# Editing a minibinder against a bacterial putative peptidase domain protein

The target is a putative peptidase domain protein from bacteria.

Target sequence: MESVPALSLAERDRRWGLARELMRRTGVDALIVYGDREAGAPAAFNVDGYFTNDRLGSIVLFVRDEAPTVLTFASMMIADHLQARYRGDTQWIEPDQIFVGKTGSHLAAALKHRGVSSGPVGVLGLEPYPPFYFDGAIPFRTLHAVTEALPDISLVPVYRQFFELARCAARRNSAWSVTPRVSASGCVTR

Starting minibinder: MWQIILDLLQEASHLKNRKAKKKVFELIEKIIEMLLDGIEEGSEEVQEAVKKAQRELKKAQRAD

Structure prediction before any mutation:
């Protein structure tokens, strides 16, 4: 049994910083992180949990250096979040960051509210994600509502860039403890 | 009671003013804490807390 810094607020700040670094490297001012909480799926697309440390089943919207907006599908998710907080769980998301409404229209409204109306927007969830999301994780109706409401934005798939950043960041953080057994981190030699 | 809490959370989640939203969420959180501590949902204490959250939500919605 080891200390788990991975659930700390310092780890939250590291991961949110990684989201902002991703935005910087890919030239976007906003990043959409889609979450899927569908029952019965063997491998849910749950990258939203990487940034929230919570099972909100949400769309997470990062804009510039601001705290993210979290769009969840039902108020029961907020109730569960608050109950976990009462039981002593460290919460990465403040309740005032959470909105009920996980549709494309809610996402478009959140983008407009945060001042994003044109230009490239990064998306995690748009690319194929084997073995079960060969056409990506985001429903077409969600994407259509966003592009229809905001015709001047372009959605940029950034999952590969995210994966590279997450892999390199994990290697840097582990250098002080256990030598990674996986060879060749391109991030260190490149 | 739980449905009342869920309805309050849903409505409060749509508040645009962050300060007002935080205040309303704190009141709702207090109600949840009372129930988790075993306070009866029909008690005067819980009923008063619900009324306070409802008033603050309505006030915040009018200002929003």
């Amino acid at each position: 049994m080891e200390s788990v810094p991975a659930l700390s607020l310092a780890e939250r700040d590291r991961r949110w910083g990684l989201a902002r670094e991703l935005m910087r490297r890919t030239g976007v001012d906003a990043l959409i992180v889609y979450g899927d909480r569908e029952a019965g799926a063997p491998a849910a697309f749950n990258v939203d949990g990487y940034f929230t440390n919570d099972r909100l089943g949400s769309i997470v919207l990062f804009v510039r250096d601001e705290a993210p907006t979290v769009l969840t599908f039902a108020s029961m998710m907020i109730a569960d979040h608050l109950q976990a907080r009462y039981r002593g769980d460290t919460q990465w998301i403040e309740p005032d960051q959470i909105f009920v409404g996980k549709t494309g229209s809610h996402l478009a409204a959140a983008l407009k509210h945060r001042g994003v109306s044109s230009g490239p927007v990064g998306v995690l969830g748009l690319e194929p994600y084997p073995p079960f999301y060969f056409d990506g994780a985001i429903p077409f109706r969600t994407l259509h509502a966003v592009t229809e409401a905001l015709p001047d934005i372009s959605l940029v798939p950034v999952y590969r860039q995210f994966f590279e950043l997450a892999r390199c960041a994990a290697r840097r953080n582990s250098a002080w403890s256990v030598t990674p057994r996986v060879s060749a981190s391109g991030c260190v030699t490149r | 009671m739980w449905q009342i809490i869920l309805d309050l959370l849903q409505e409060a989640s749509h508040l645009k003013n962050r300060k007002a939203k935080k205040k309303v969420f704190e009141l709702i959180e207090k109600i949840i804490e009372m129930l988790l501590d075993g306070i009866e949902e029909g008690s005067e204490e819980v009923q008063e807390a619900v009324k306070k959250a409802q008033r603050e939500l309505k006030k915040a919605q009018r200002a929003d």

All structures and binding outcomes here were predicted by computer from a model's assessment of the interface, and none was measured.

## Round 1: Phe25Asn/Ile32Tyr

With Phe25Asn/Ile32Tyr, both in the binder's second helix, the modelled interface deteriorated sharply from the starting design. Phe25 had rested against target Ile78, Pro95 and Asp96, and Ile32 against target Leu82, but the variant could not be placed reliably. Losing a nonpolar ring or crowding Leu82 with tyrosine could each be responsible. The starting sequence remained the working design.

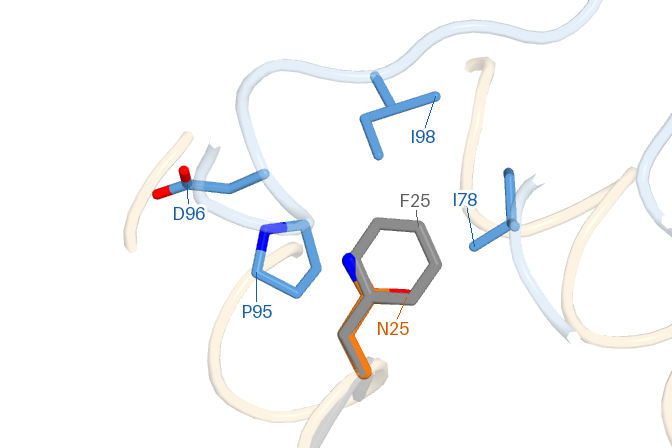
Phe25Asn overlaid on the earlier pose, with the old side chain gray, the new one orange, and target Ile78, Pro95, Asp96 and Ile98 blue. Dashes in these pictures mark polar contacts in a single prediction; the text goes by what most predictions agree on, which may be fewer bonds.

## Round 2: Arg18His

Arg18His, early in helix 2, came out behind in the prediction and was dropped. The arginine had formed a salt bridge with target Asp96, and no dependable binding geometry emerged without it. Histidine is shorter and mostly uncharged at neutral pH, so it is probably a poorer partner for the carboxylate.

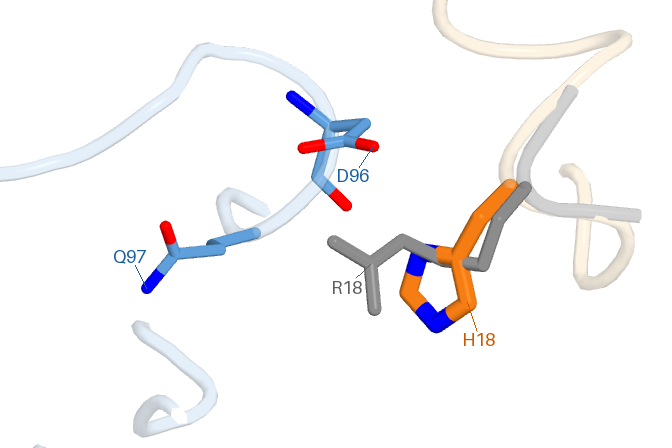
Arg18His beside target Asp96 and Gln97.

## Round 3: Gln10Glu/Glu26Lys

The calculation favored Gln10Glu/Glu26Lys, and this variant became the working design. In helix 1, Glu10 lay against target Val100 as the glutamine had, while position 26 in helix 2 had no persistent target contact before or after. The binder's unedited Lys22, however, now touched target Asp96. Reversing a charge one turn away may have redirected that lysine, but neither edit can be credited alone.

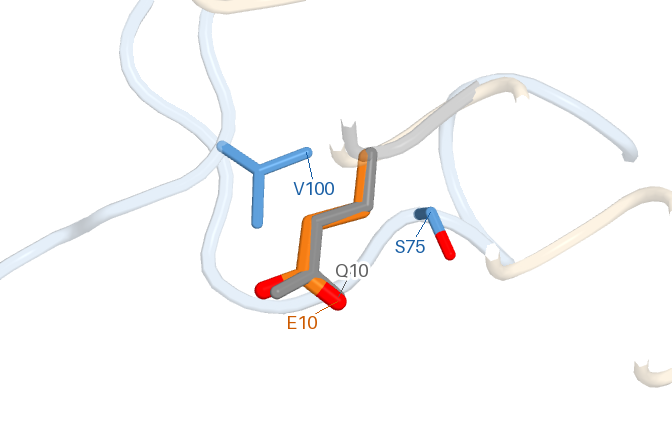
Gln10Glu with target Ser75 and Val100.

## Round 4: Ser13Leu

Ser13Leu, in helix 1, was strongly disfavored by the calculation and was not kept. The serine had nestled against target Phe99 and Val100 and hydrogen-bonded to the Val100 backbone. With leucine, the binder's placement became uncertain. Its side chain cannot form hydrogen bonds and is probably too bulky for such a close approach to the target's strand.

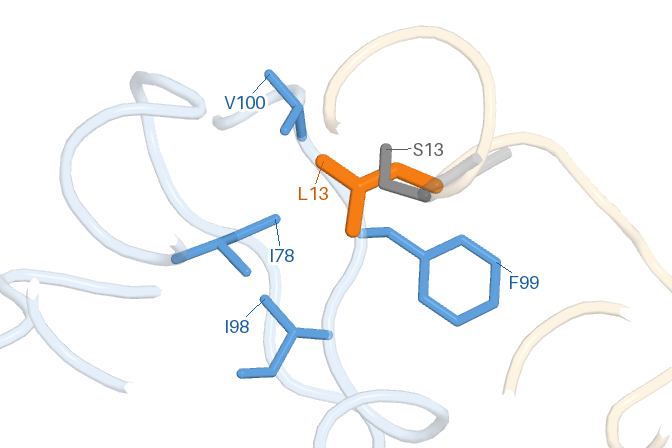
Ser13Leu superimposed on the earlier pose, near target Ile78, Ile98, Phe99 and Val100.

## Round 5: Lys16Ala

The modelled interface deteriorated with Lys16Ala, in the loop after helix 1, so lysine stayed. It had leaned on target His113, which alanine only grazed. The hydrogen bond from binder His14 to the target's Val100 backbone also disappeared. A side chain long enough to reach His113 may help steady the adjacent end of helix 1.

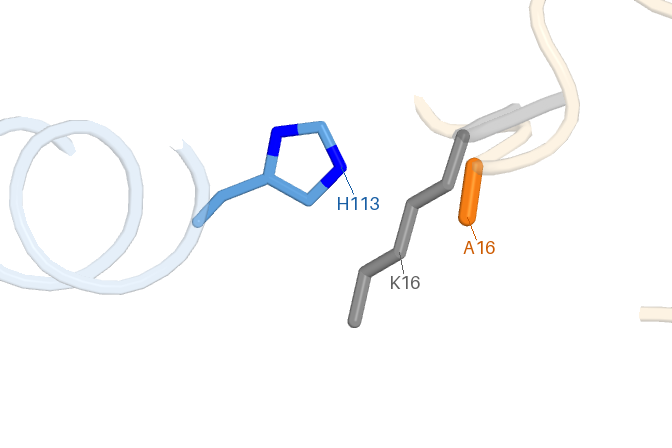
Lys16Ala next to target His113.

## Round 6: Lys21His

Lys21His, in helix 2, fell far behind the working design in the prediction and was discarded. The lysine had lain along target Asp96 and hydrogen-bonded to the backbone of Asp96 and Ile98. The variant had no convincing bound arrangement. A short, rigid imidazole probably cannot reach backbone carbonyls the way lysine's flexible, amine-tipped chain can.

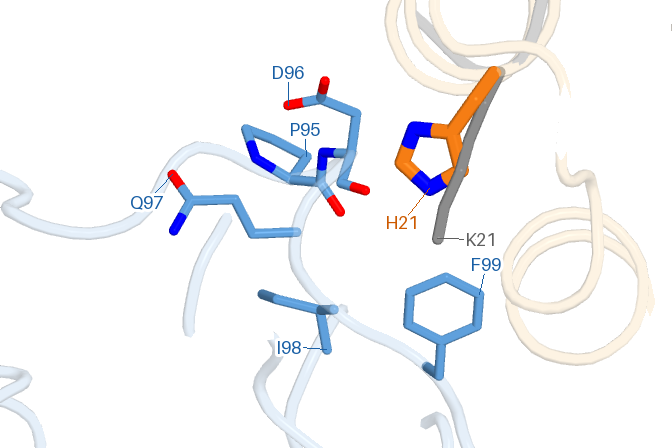
Lys21His overlaid on the earlier pose, alongside target Pro95 through Phe99.

## Round 7: Ser13Met/Lys22Ser

Ser13Met/Lys22Ser caused a large deterioration in the modelled interface, and neither edit was retained. Ser13 had fitted against target Phe99 and Val100, and Lys22 against target Asp96, whereas the variant's contacts could not be established. Methionine, like leucine before it, replaces a small hydroxyl-bearing residue with nonpolar bulk, although shortening Lys22 may have contributed too.

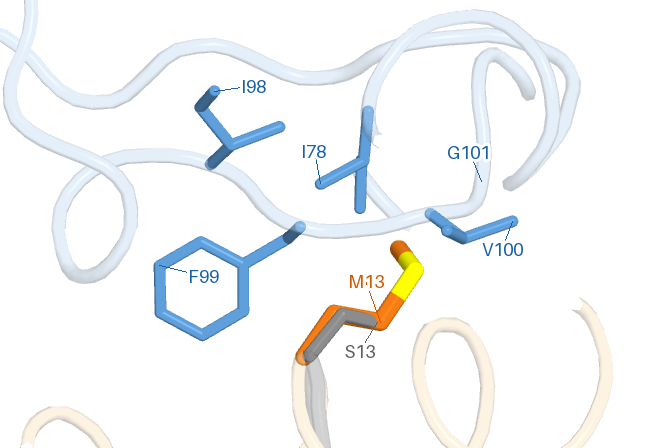
Ser13Met laid onto the earlier pose, with target Ile78 and Ile98 through Gly101.

## Round 8: Leu6Gln/Arg18His

The calculation heavily disfavored Leu6Gln/Arg18His, leaving the working design unchanged. In helix 1, Leu6 had touched target Met76 and made a backbone hydrogen bond to target Ser75, while Arg18 had paired with target Asp96. No reliable complex was obtained. Since Arg18His alone had cost less, placing a polar amide beside the nonpolar methionine plausibly added to the damage.

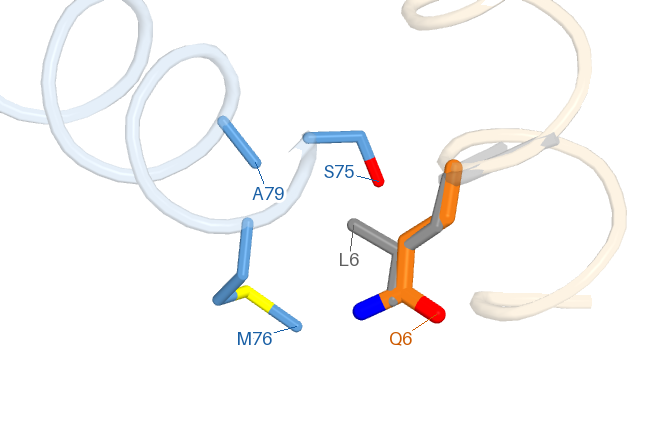
Leu6Gln near target Ser75, Met76 and Ala79.

## Round 9: Leu6Met/Lys16Asn

Leu6Met/Lys16Asn came out far behind in the prediction and was set aside. Leu6 had met target Met76 and Lys16 target His113, but the variant's position was too uncertain to assign contacts. Methionine is more flexible than leucine, and asparagine has less reach than lysine. Either could have loosened the fit.

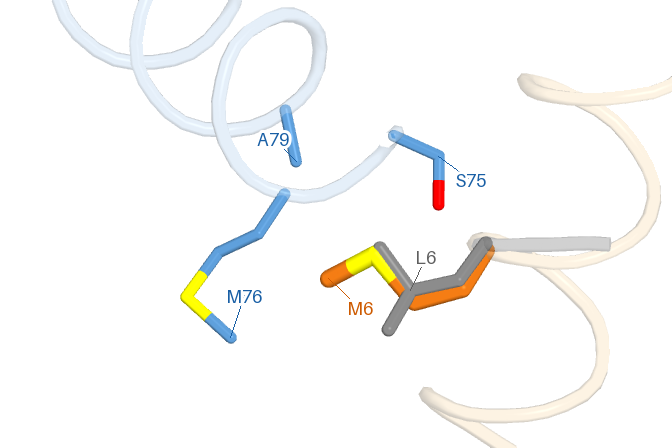
Leu6Met with target Ser75, Met76 and Ala79.

## Round 10: Ile32Leu

With Ile32Leu, in helix 2, the modelled interface deteriorated greatly, and isoleucine was kept. It had sat against target Leu82, while the leucine variant found no well-defined placement. The two residues are equal in size and similarly hydrophobic, which suggests that the position of the branch matters, either against the target or within the binder's own fold.

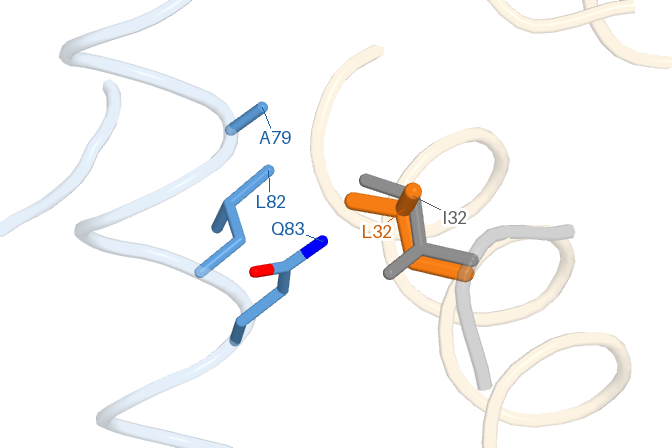
Ile32Leu among target Ala79, Leu82 and Gln83.

## Round 11: Phe25Leu

Phe25Leu was strongly disfavored by the calculation and went no further. From the middle of helix 2, leucine still reached target Pro95 and Asp96, but it lost phenylalanine's contact with target Ile78. The broad ring seems to span the gap between the target's two helical segments, so hydrophobic character alone is probably insufficient.

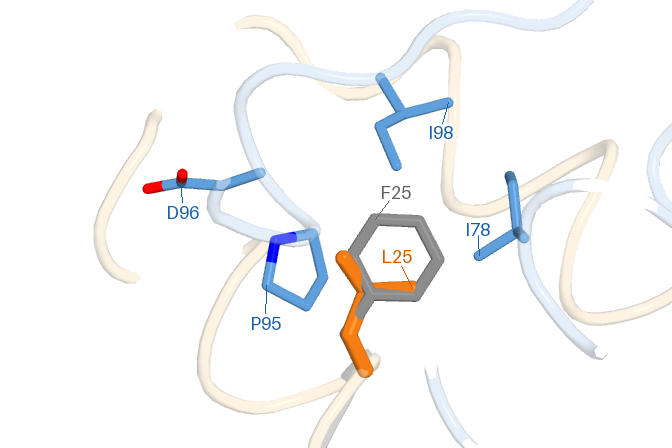
Phe25Leu facing target Ile78, Pro95, Asp96 and Ile98.

## Round 12: Glu33Asn

The modelled interface improved with Glu33Asn, which joined the working design. Late in helix 2, asparagine rested against target Tyr86 just as glutamate had. One turn along, binder Asp37 now packed against that tyrosine as well as hydrogen-bonding to it. A shorter, neutral neighbor may repel Asp37 less and let it settle against the ring.

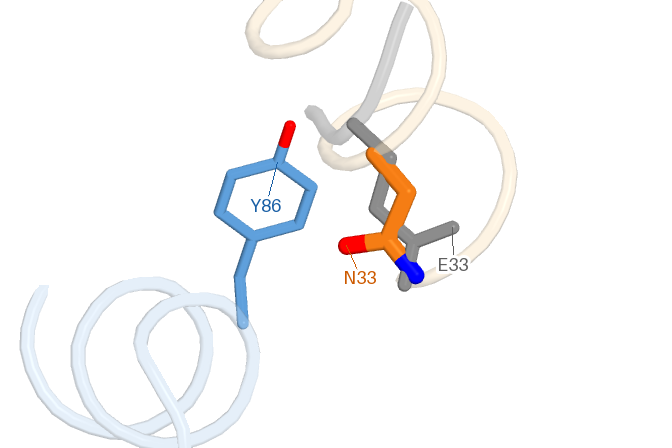
Glu33Asn beside target Tyr86.

## Round 13: Glu10Ser/His14Phe

Glu10Ser/His14Phe, both in helix 1, trailed far behind in the prediction and was rejected. Glu10 had touched target Val100, and His14 had hydrogen-bonded to that residue's backbone. The variant lacked a trustworthy binding geometry. Serine offers less packing surface and phenylalanine's ring has no hydrogen-bond donor, but these effects cannot be separated here.

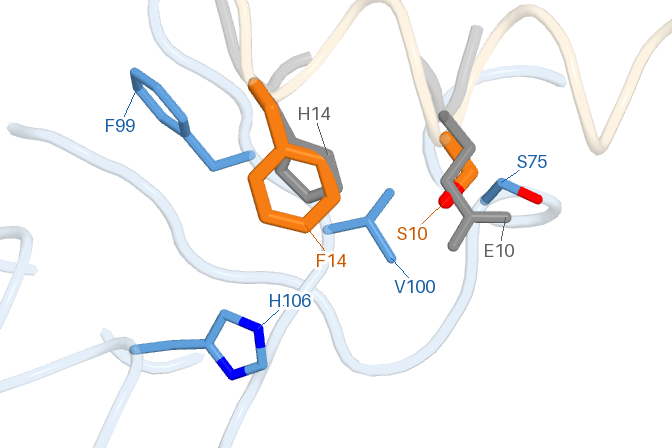
Glu10Ser/His14Phe with target Ser75, Phe99, Val100 and His106.

## Round 14: Gln3Met/Lys52Glu

Gln3Met/Lys52Glu came out ahead in the prediction, and both edits were carried forward. Neither position 3 in helix 1 nor position 52 in helix 3 touched the target consistently, before or after. The contacts do not explain this gain.

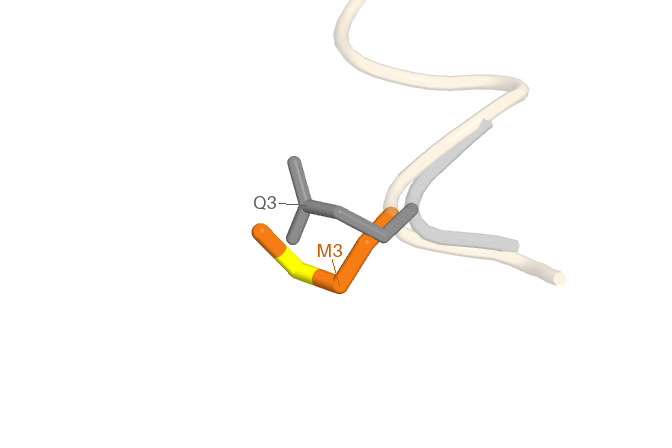
Gln3Met, with no target residue near enough to draw.

## Round 15: Lys16Leu

Lys16Leu was favored by the calculation and entered the working design. Leucine preserved the loop's contact with target His113, which alanine had nearly lost. Together, these results suggest that lysine was useful for its hydrocarbon stem more than its charge, and that leucine presents such a surface to the histidine ring more effectively.

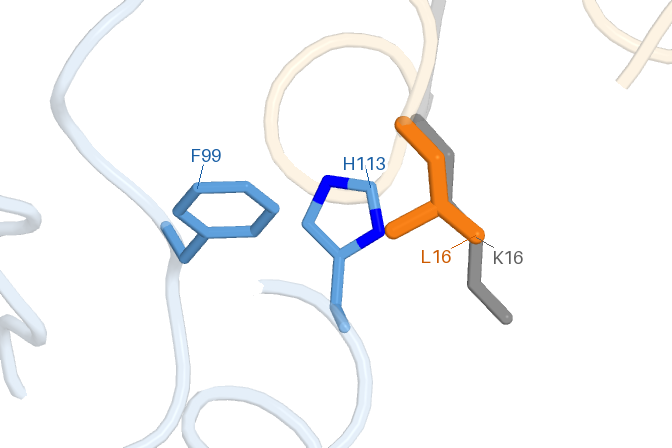
Lys16Leu near target Phe99 and His113.

## Round 16: Ser13Ile/Glu29Tyr

Under Ser13Ile/Glu29Tyr the modelled interface deteriorated severely, and the pair was dropped. Ser13 had bonded to the target's Val100 backbone, while Glu29 in helix 2 had touched target Leu82 and formed a salt bridge with target Arg85. The variant could not be positioned with confidence. Isoleucine removes the hydroxyl and adds bulk, and tyrosine removes the negative charge, so either may be responsible.

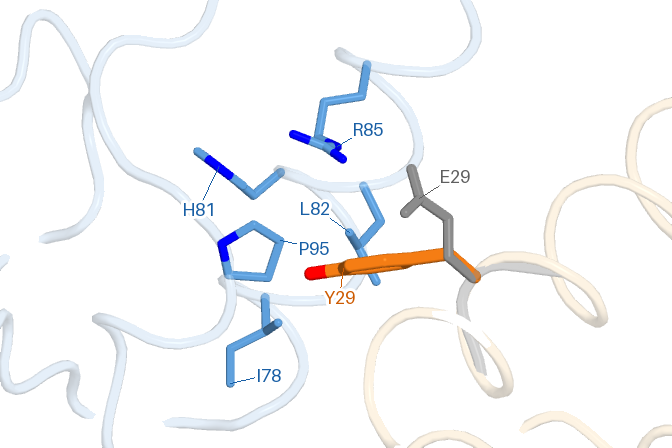
Glu29Tyr overlaid on the earlier pose, among target Ile78, His81, Leu82, Arg85 and Pro95.

## Round 17: Phe25Met/Asp37Glu

The prediction put Phe25Met/Asp37Glu far behind, so the working design stood. The binder shifted on the target, and neither new helix 2 residue held a lasting contact. Previously, Phe25 had spanned target Ile78, Pro95 and Asp96, and Asp37 had engaged target Tyr86. Loss of the ring is a plausible cause, given Phe25Leu, though the longer acid may also fit poorly.

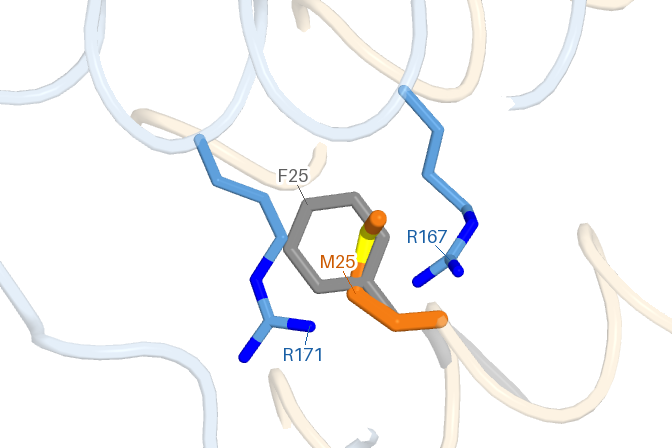
Phe25Met with the old binder laid onto the new pose, near target Arg167 and Arg171.

## Round 18: Glu29Met

The calculation disfavored Glu29Met by a wide margin, and glutamate stayed. Methionine kept the contact with target Leu82 but could not form the salt bridge to target Arg85, and binder Asp37 stopped packing against target Tyr86. The charge pair therefore appears important, perhaps also for holding the end of helix 2 in place.

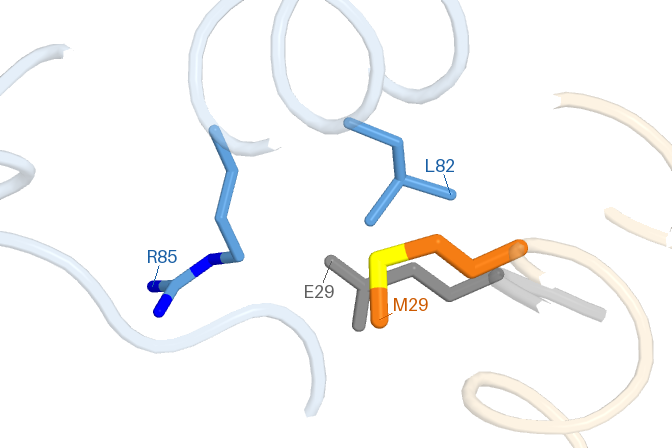
Glu29Met beside target Leu82 and Arg85.

## The resulting design

The best design was the one reached in round 15, carrying Gln3Met/Gln10Glu/Lys16Leu/Glu26Lys/Glu33Asn/Lys52Glu. It came out far ahead of the starting design in the prediction, with a confidently modelled interface.

Final sequence: MWMIILDLLEEASHLLNRKAKKKVFKLIEKIINMLLDGIEEGSEEVQEAVKEAQRELKKAQRAD

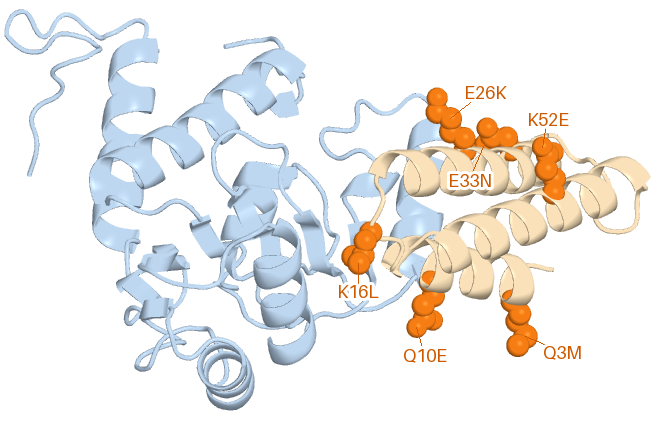
The whole final complex, with the target pale blue, the binder pale orange and the side chains that differ from the start as orange spheres.

## What this target wants from a binder

Along helix 1, the predictions favor a small hydrogen-bonding serine at position 13, against the target's Phe99 and Val100. Every variant with a bulky nonpolar residue there fell far behind. The best design also keeps His14 bonded to the target's Val100 backbone, Glu10 against the same valine, and Leu6 and Leu9 over target Met76, Ile78 and Ala79, though none of these was edited alone. In the loop, position 16 does best with enough nonpolar surface to meet target His113, with leucine ahead of lysine and alanine behind it.

Along helix 2, the predictions favor long, basic Arg18 and Lys21 around target Asp96, aromatic Phe25 between target Ile78 and Pro95, acidic Glu29 opposite target Arg85, and beta-branched Ile32 on target Leu82. At target Tyr86, neutral Asn33 is preferred to glutamate, alongside the binder's Leu36 and Asp37.

The calculations argue against giving up salt bridges or hydrogen bonds to the target's backbone, and against assuming that leucine can stand in for phenylalanine or isoleucine. The predicted gains all came from variants whose edited positions either kept their target partners or had no steady contact to lose.